Target, protoporphyrinogen IX dehydrogenase [quinone] from Pseudomonadota: MNELLICHATHDGLSRRIAERVAEHPAILGLSCCRYDLAVAPPDVERLEEAAAVVLVAAVRYGHHLPAAESFVQRHRDLLARKPVALASVNLVARKPGRDTPDGNPYLRKWLARHRLNPAVATAFAGALDYARHGWLDRLMIRAIMRMTGGPTDPASRIEYTDWARVGAFAEQCAALARTASAQRLRI

Starting minibinder: QSRRERRAEREAKIAELREIYAEMSREIRAEGERTGDGQAEEGLRLLTKIAENLMRFYLEELEDD

Computed backbone of the complex, before any changes:
């Protein structure tokens, strides 16, 4: 029986790295947790019901959260609405100050509204910008996003935006959420 | 910052986003034609969704008065 499920959906591996860093954080040590790649093998309903809390880290591609994350949320909407949930949207807009919150991040805001989610914790993280690693359509989509949000458009740009200290703070929030939820289940 | 300045800022942002959308649309069409791989129309649909989401977001952010 796992106290915390840490689910991710990733295109380039960053959401996986964030999920791993959360699971490895000192605040998480001592909690039973399991990590899931939603595109490979999502947790079944029995695992979700048994968990005290759920963490979901999902990347945005082409303006939308990855299909594996969308399918997971749609399939389990009622359960996720009842369960303590921590959400992290991974998108390049989050690189900007004030854009890591539901009010400040367009993708996180839209995601929460679309599924009527009310998570205990909601945030966004930026990934990396590396134009050279992408095919022509991805490069133009990323460039469009950067132009619209005031970011670098030079095709030689290679920038790591991820704030790993904030990932650590998120892990602390996830651990606190799981411990509070576990304590409340014992009192019932 | 005055309400008139905020309205002008909103209008300028929307105009900027429309201009970027038009320019990126032309680039997607040109690159799809050059490569012949058939993805330009999907790219234009995706660009439209990205632009609409960002435009709606910025409009709401600037609408406080």
């Amino acid at each position: 029986m796992n106290e915390l499920l840490i689910c991710h959906a990733t295109h380039d591996g960053l959401s996986r790295r964030i999920a791993e860093r959360v699971a490895e954080h000192p605040a998480i040590l001592g909690l039973s947790c399991c990590r899931y790649d939603l595109a490979v093998a999502p947790p079944d309903v029995e695992r979700l019901e048994e968990a005290a809390a759920v963490v979901l880290v999902a990347a945005v591609r082409y303006g939308h959260h990855l299909p594996a994350a969308e399918s997971f949320v749609q399939r389990h909407r009622d359960l996720l609405a009842r369960k303590p949930v921590a959400l992290a949207s991974v998108n390049l807009v989050a690189r900007k100050p004030g854009r890591d919150t539901p009010d400040g991040n367009p993708y996180l805001r839209k995601w929460l509204a679309r599924h009527r989610l009310n998570p205990a914790v909601a945030t966004a993280f930026a990934g990396a910008l590396d134009y050279a690693r992408h095919g022509w359509l991805d490069r133009l989509m990323i460039r469009a996003i950067m132009r619209m949000t005031g970011g670098p458009t030079d095709p030689a740009s290679r920038i790591e935006y991820t704030d790993w200290a904030r990932v650590g703070a998120f892990a602390e929030q996830c651990a606190a959420l799981a411990r509070t939820a576990s304590a409340q289940r014992l009192r019932i | 910052q005055s309400r008139r300045e905020r309205r002008a800022e909103r209008e300028a942002k929307i105009a900027e986003l429309r201009e970027i959308y038009a320019e990126m649309s032309r680039e997607i069409r040109a690159e799809g034609e050059r490569t012949g791989d058939g993805q330009a129309e999907e790219g234009l649909r995706l660009l439209t969704k990205i632009a609409e989401n960002l435009m709606r977001f910025y409009l709401e952010e600037l609408e406080d008065d």

All structures and binding effects were computed, not measured.

## Candidate 1

Binder aspartate 65, a terminal residue without stable target contacts, was changed to asparagine. Of the starting design and this variant, the better predicted binder was the variant, which became the incumbent. Asn65 also made no lasting contact, and binder Ile28 lost its packing against target Trp136, so the contacts did not explain the gain.

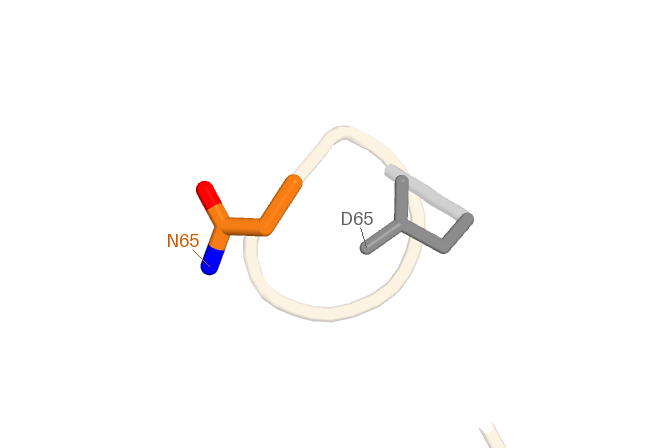
Aspartate 65 (gray, superposed on the new pose) to asparagine (orange), with no target residue (blue in other close-ups) near enough to draw. In every panel, a dashed line is a polar contact in that particular model; a bond that most other predictions lack is treated as absent in the text.

## Candidate 2

Loop aspartate 37, which hydrogen-bonded to and rested against target Trp136, was changed to serine, and helix 2 lysine 49, which grazed target His64, to arginine. Predicted binding improved, and both edits joined Asn65 in the incumbent. Ser37 kept only the packing, while Arg49 lay against His64 and hydrogen-bonded to it. The flat, hydrogen-donating guanidinium group may suit the histidine ring, although neither edit was tested alone.

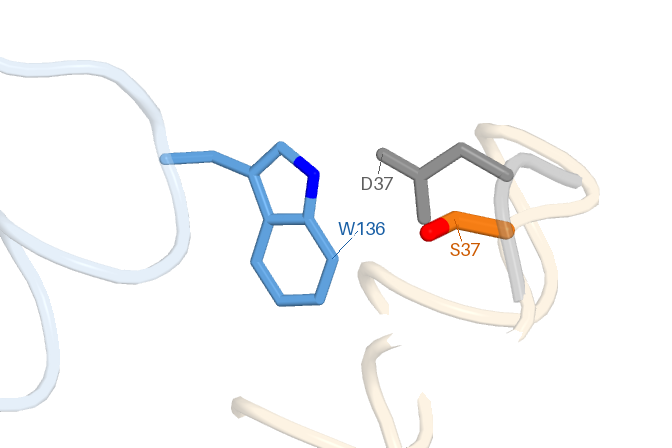
Aspartate 37 to serine, with target Trp136.

## Candidate 3

Alanine 51, lying against target Met148 from helix 2, was changed to threonine. The binder bearing this edit was predicted to hold the target about as well as the incumbent, which was retained. Thr51 kept the same partner, suggesting that slightly more bulk fitted but added little.

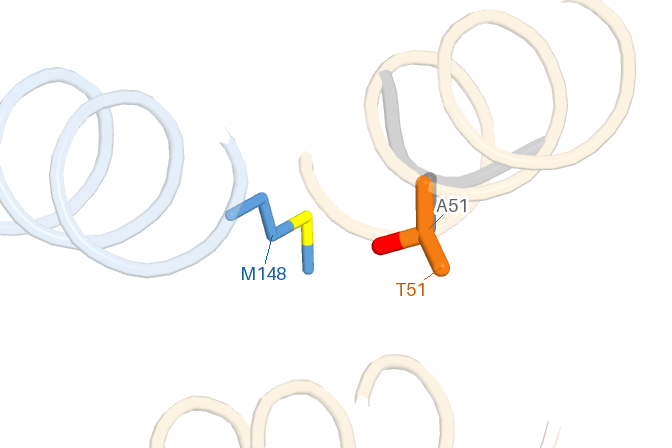
Alanine 51 to threonine, with target Met148.

## Candidate 4

Helix 1 methionine 24, which contacted target Leu140, Arg143 and Ala144, was changed to phenylalanine. Binding was expected to be weaker than the incumbent's, and the edit was dropped. Phe24 kept those partners and added Arg147, while binder Ile28 and Leu47 gained packing against target Trp136 and Met141, respectively. Despite the added contacts, a rigid ring may fit these surroundings less comfortably than flexible methionine.

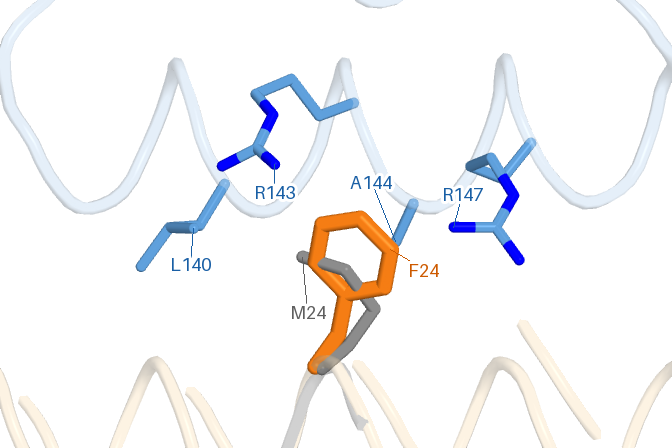
Methionine 24 to phenylalanine, with target Leu140, Arg143, Ala144 and Arg147.

## Candidate 5

Methionine 24 to phenylalanine was paired with isoleucine 28 to valine, one turn along, where isoleucine had contacted target Leu140 and Met141. Neither the variant nor the incumbent was clearly the better predicted binder, so the incumbent stayed. Phe24 again reached target Arg147, while Val28 only brushed Trp136, Leu140 and Met141. The smaller neighbor may have offset the ring's cost by relieving crowding.

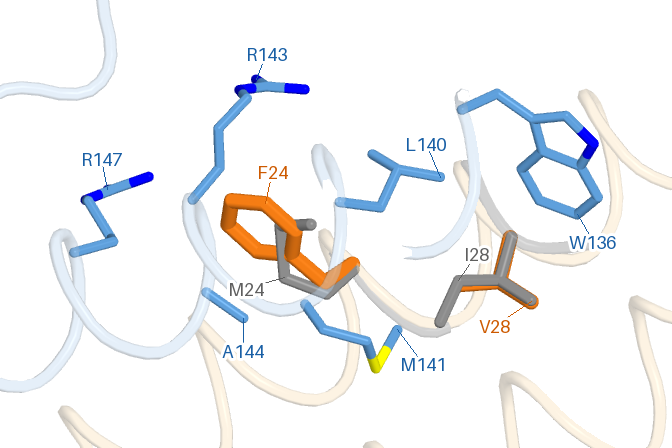
Methionine 24 to phenylalanine and isoleucine 28 to valine, with target Trp136, Leu140, Met141, Arg143, Ala144 and Arg147.

## Candidate 6

Helix 2 glutamate 42, which had no persistent target partner, was changed to arginine. Predicted binding was essentially unchanged, and the edit was not kept. Arg42 merely skimmed target Tyr62 and Leu137, probably too peripherally for the charge reversal to matter.

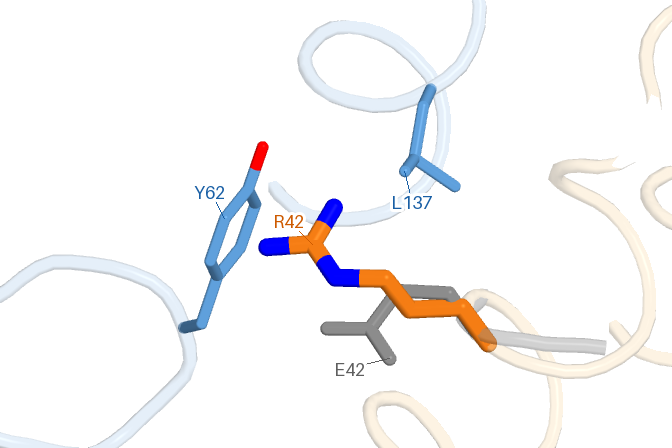
Glutamate 42 to arginine, with target Tyr62 and Leu137.

## Candidate 7

In helix 2, leucine 54 was changed to phenylalanine and phenylalanine 57 to methionine. Leu54 had contacted target Pro106, Met148 and Thr149, and Phe57 had covered target Arg99, Gly104, Asn105, Pro106 and Arg109. The resulting binder was predicted to attach about as well as the incumbent, which remained. Phe54 exchanged Pro106 for target Val93 and Ile145, while Met57 kept only Arg99 and Pro106. Gains and losses in packing may have balanced.

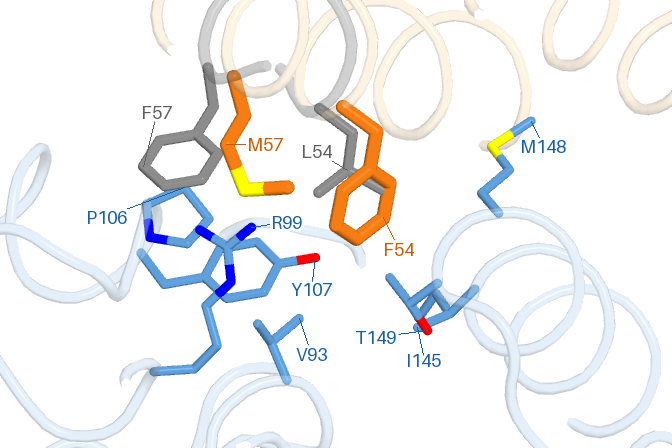
Leucine 54 to phenylalanine and phenylalanine 57 to methionine, with target Val93, Arg99, Pro106, Tyr107, Ile145, Met148 and Thr149.

## Candidate 8

Helix 1 glycine 32, at the edge of target Trp136, was changed to alanine, and helix 2 glutamate 60, salt-bridged to target Arg109, to histidine. Expected binding was on par with the incumbent's, and neither edit was adopted. Ala32 settled against Trp136, and His60 met Arg109 through packing and a hydrogen bond, perhaps compensating for the lost charge pair.

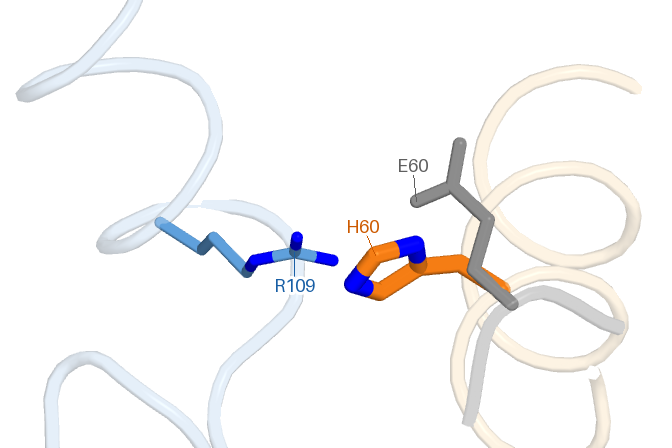
Glutamate 60 to histidine, with target Arg109.

## Candidate 9

Methionine 24, spanning target Leu140, Arg143 and Ala144, was changed to valine. Of the two designs, the incumbent was by far the better predicted binder and was kept. Val24 reached only Ala144, binder Ile28 shifted partners, and binder Gln39 left target Trp136 and Leu137. Short, branched valine probably could not fill methionine's space.

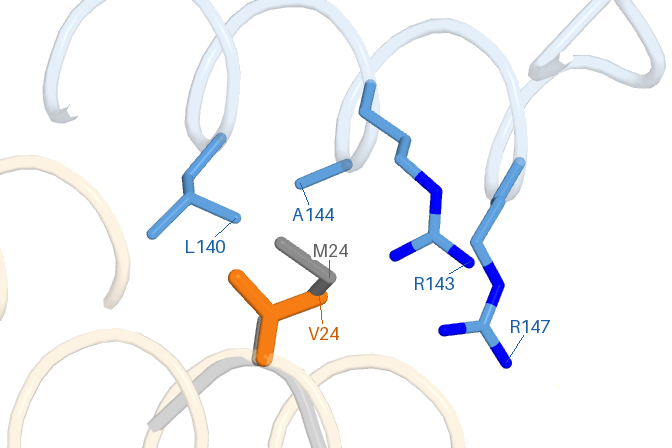
Methionine 24 to valine, with target Leu140, Arg143, Ala144 and Arg147.

## Candidate 10

Helix 1 glutamate 23, salt-bridged to target Arg147, was changed to tryptophan. Predicted binding was severely impaired, and the edit was discarded. The complex could not be modelled reliably, leaving the new contacts unknown. Replacing a complementary charge with a bulky neutral ring was a plausible cause.

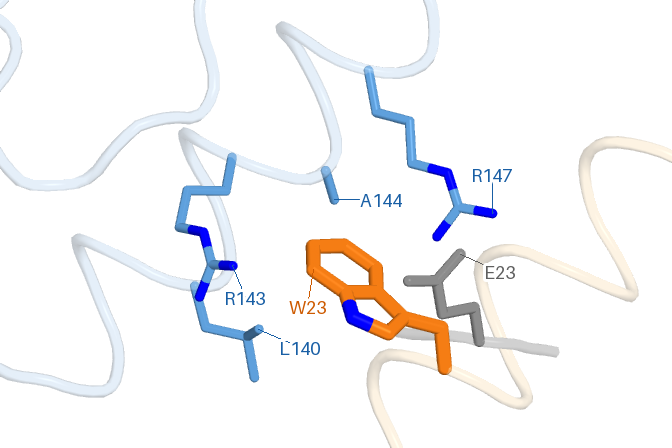
Glutamate 23 to tryptophan, with target Leu140, Arg143, Ala144 and Arg147.

## Candidate 11

Methionine 24, beside target Leu140, Arg143 and Ala144, and leucine 54, beside target Pro106, Met148 and Thr149, were each changed to phenylalanine. This binder was predicted to adhere about as well as the incumbent and did not replace it. Both rings reproduced their earlier contacts. Because Phe24 alone was unfavorable, Phe54 appeared to compensate, possibly by reaching target Val93 and Ile145.

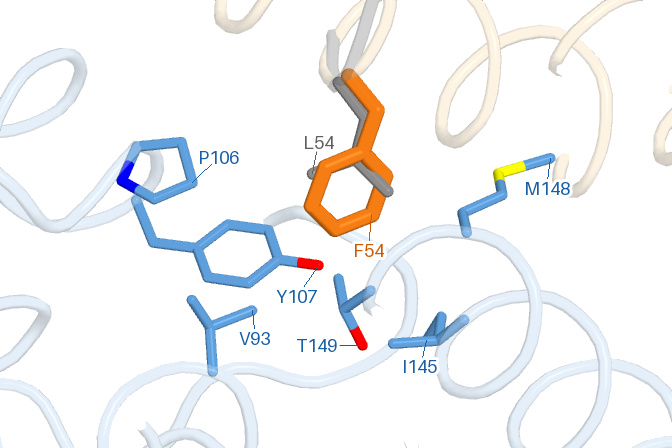
Leucine 54 to phenylalanine, with target Val93, Pro106, Tyr107, Ile145, Met148 and Thr149.

## Candidate 12

Methionine 24 to phenylalanine was combined with glutamate 60 to histidine, altering the residue over target Ala144 and the charged partner of target Arg109. Binding was expected to be weaker than that of the incumbent, which stood. Phe24 added target Arg147, and His60 again hydrogen-bonded to Arg109. The outcome resembled that of Phe24 alone, suggesting that His60 offered no rescue.

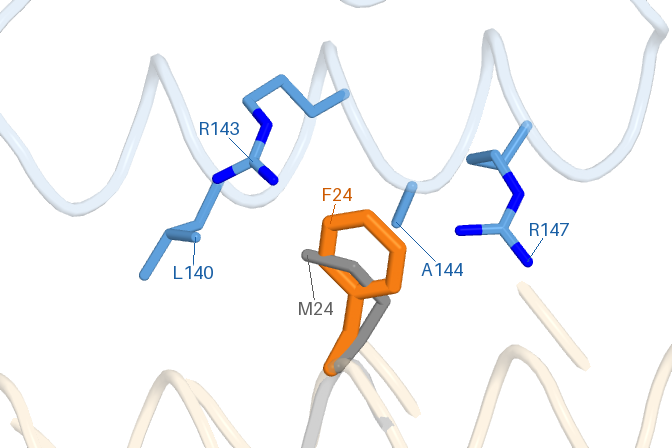
Methionine 24 to phenylalanine, with target Leu140, Arg143, Ala144 and Arg147.

## Candidate 13

In helix 2, leucine 47, lightly touching target Met141, Ala144 and Met148, was changed to valine, and glutamate 61, salt-bridged to target Arg99, to tryptophan. The incumbent remained the better predicted binder by a wide margin. No dependable binding geometry emerged, and the lost charge, the shortened hydrophobic side chain or both may have been responsible.

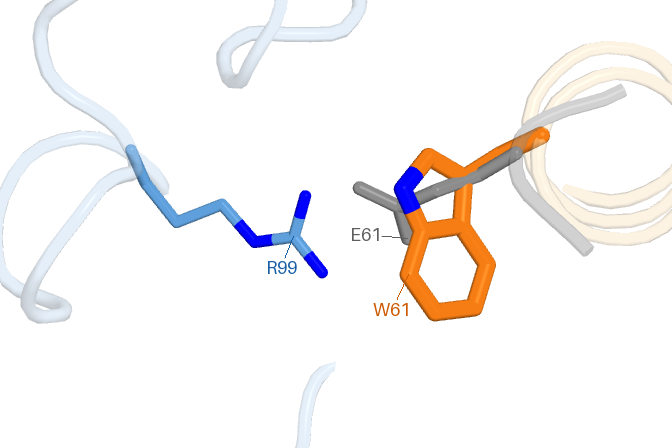
Glutamate 61 to tryptophan, superposed on the incumbent's pose, with target Arg99.

## Candidate 14

Helix 1 threonine 35, which grazed target Trp136, was changed to aspartate, and helix 2 glutamine 39, which contacted target Trp136 and Leu137, to tyrosine. Modelled binding was greatly impaired, and both edits were dropped. Asp35 gained packing and a hydrogen bond with Trp136, while Tyr39 kept Trp136 but lost Leu137. These modest shifts did not readily explain so large a decline.

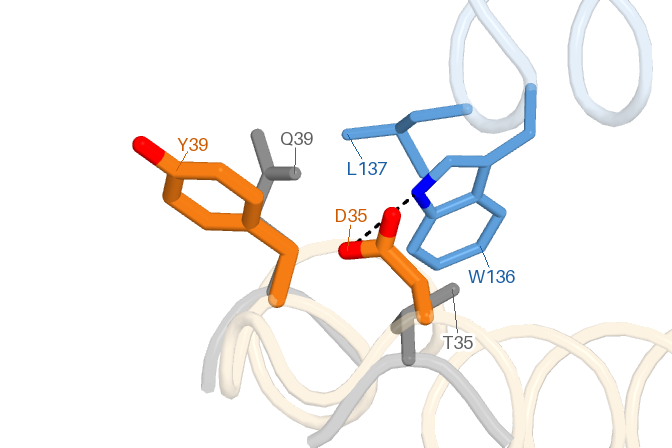
Glutamine 39 to tyrosine and threonine 35 to aspartate, with target Trp136 and Leu137.

## Candidate 15

Methionine 24, against target Leu140, Arg143 and Ala144, was changed to isoleucine, and glutamate 61, paired with target Arg99, to aspartate. The binder bearing both was predicted to hold less well than the incumbent and was set aside. Ile24 retained only Ala144 and Asp61 scarcely reached Arg99, although binder Glu23 gained a salt bridge to target Arg143. Reduced reach at either edited position could account for the loss.

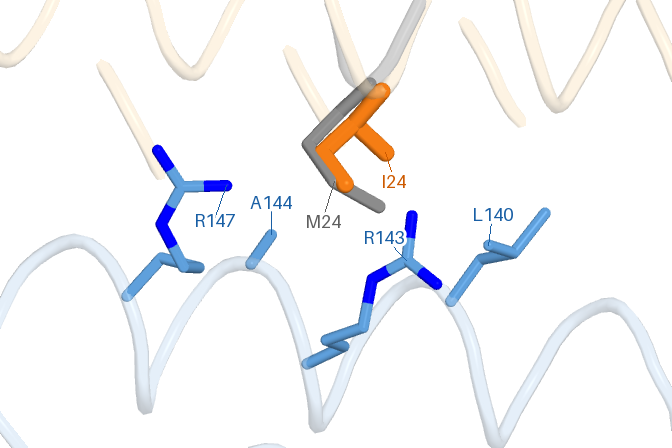
Methionine 24 to isoleucine, with target Leu140, Arg143, Ala144 and Arg147.

## Candidate 16

Helix 1 glutamate 31, resting against target Trp136, was changed to histidine, and leucine 47, bordering target Met141, Ala144 and Met148, to lysine. Expected binding was far weaker than the incumbent's, and neither edit was kept. The binder could not be placed with confidence. A charge beside that nonpolar patch may have been costly, but a contribution from His31 could not be excluded.

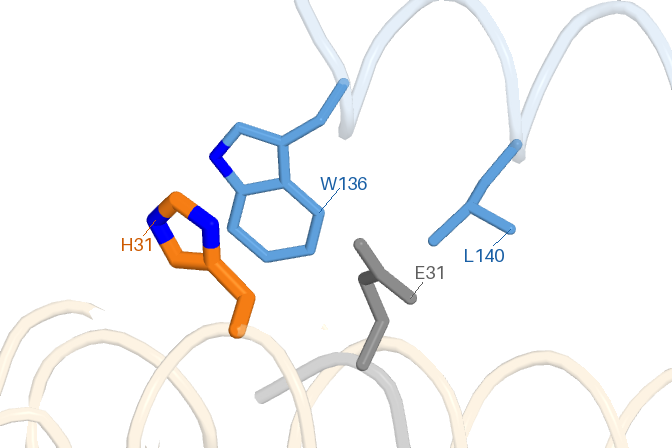
Glutamate 31 to histidine, with target Trp136 and Leu140.

## Candidate 17

Glutamate 23, the partner of target Arg147, was changed to tryptophan, and helix 2 alanine 40, just touching target Trp136, to tyrosine. Of the two designs, the incumbent was predicted to bind much better and was retained. The variant's placement was uncertain. Trp23 alone had produced a similar loss, so the effect of Tyr40 remained unresolved.

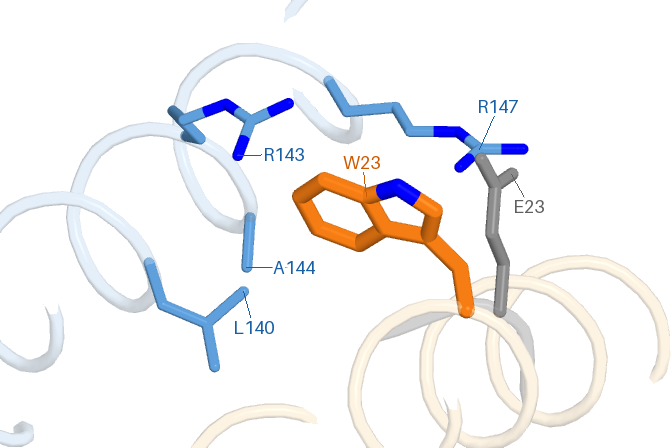
Glutamate 23 to tryptophan, with target Leu140, Arg143, Ala144 and Arg147.

## Candidate 18

In helix 1, leucine 17, against target Met148, was changed to methionine, and isoleucine 20, against target Arg147 and Met148, to phenylalanine. Predicted binding was sharply impaired, and the edits were rejected. Both positions kept their partners, but binder Phe57 left target Arg99, and binder Tyr58 lost its hydrogen bond to the Met148 backbone. Added bulk on helix 1 may have displaced helix 2.

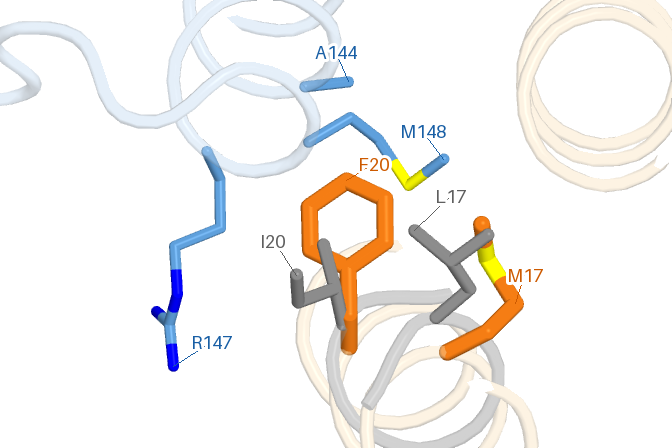
Isoleucine 20 to phenylalanine and leucine 17 to methionine, with target Ala144, Arg147 and Met148.

## Final design and target preferences

Candidate 2 was the best overall, carrying aspartate 37 to serine, lysine 49 to arginine and aspartate 65 to asparagine. It was predicted to bind far better than the starting design, with a confidently modelled interface.

Final sequence: QSRRERRAEREAKIAELREIYAEMSREIRAEGERTGSGQAEEGLRLLTRIAENLMRFYLEELEDN

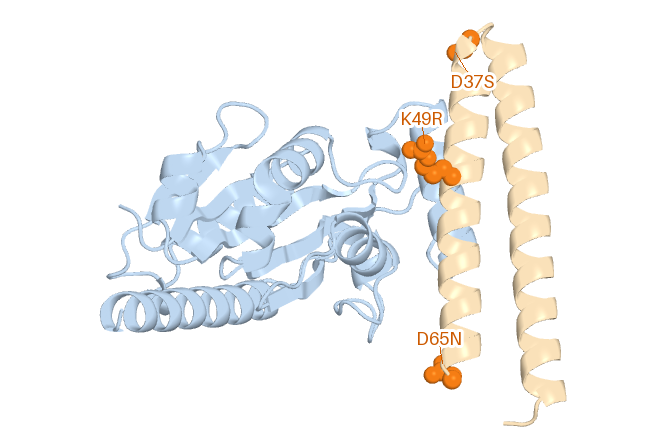
The final complex, with the target pale blue, the binder pale orange and side chains differing from the start as orange spheres.

The predictions favored a nonpolar binder face, formed by Leu17, Ile20, Met24, Ile28, Leu46, Ile50, Ala51 and Leu54, over target Tyr62 and the helical surface from Leu140 to Thr149. Long, flexible methionine suited position 24 best. Binder Phe57 covered the region around target Pro106, while binder Glu31, Ser37 and Gln39 flanked target Trp136. Around this core, binder glutamates 23, 27, 60 and 61 paired with target arginines 147, 143, 109 and 99, respectively. Binder Arg49 and Tyr58 hydrogen-bonded to target His64 and the Met148 backbone.

The edits tried at binder positions 32, 42, 51, 54, 57 and 60 were tolerated in at least one candidate, without net gain. The predictions disfavored a β-branched residue or an uncompensated ring at position 24, and tryptophan in place of Glu23. On the less direct evidence of paired edits, they also disfavored shortening or charging Leu47, replacing Glu61, adding bulk at positions 17 and 20, and combining Asp35 with Tyr39.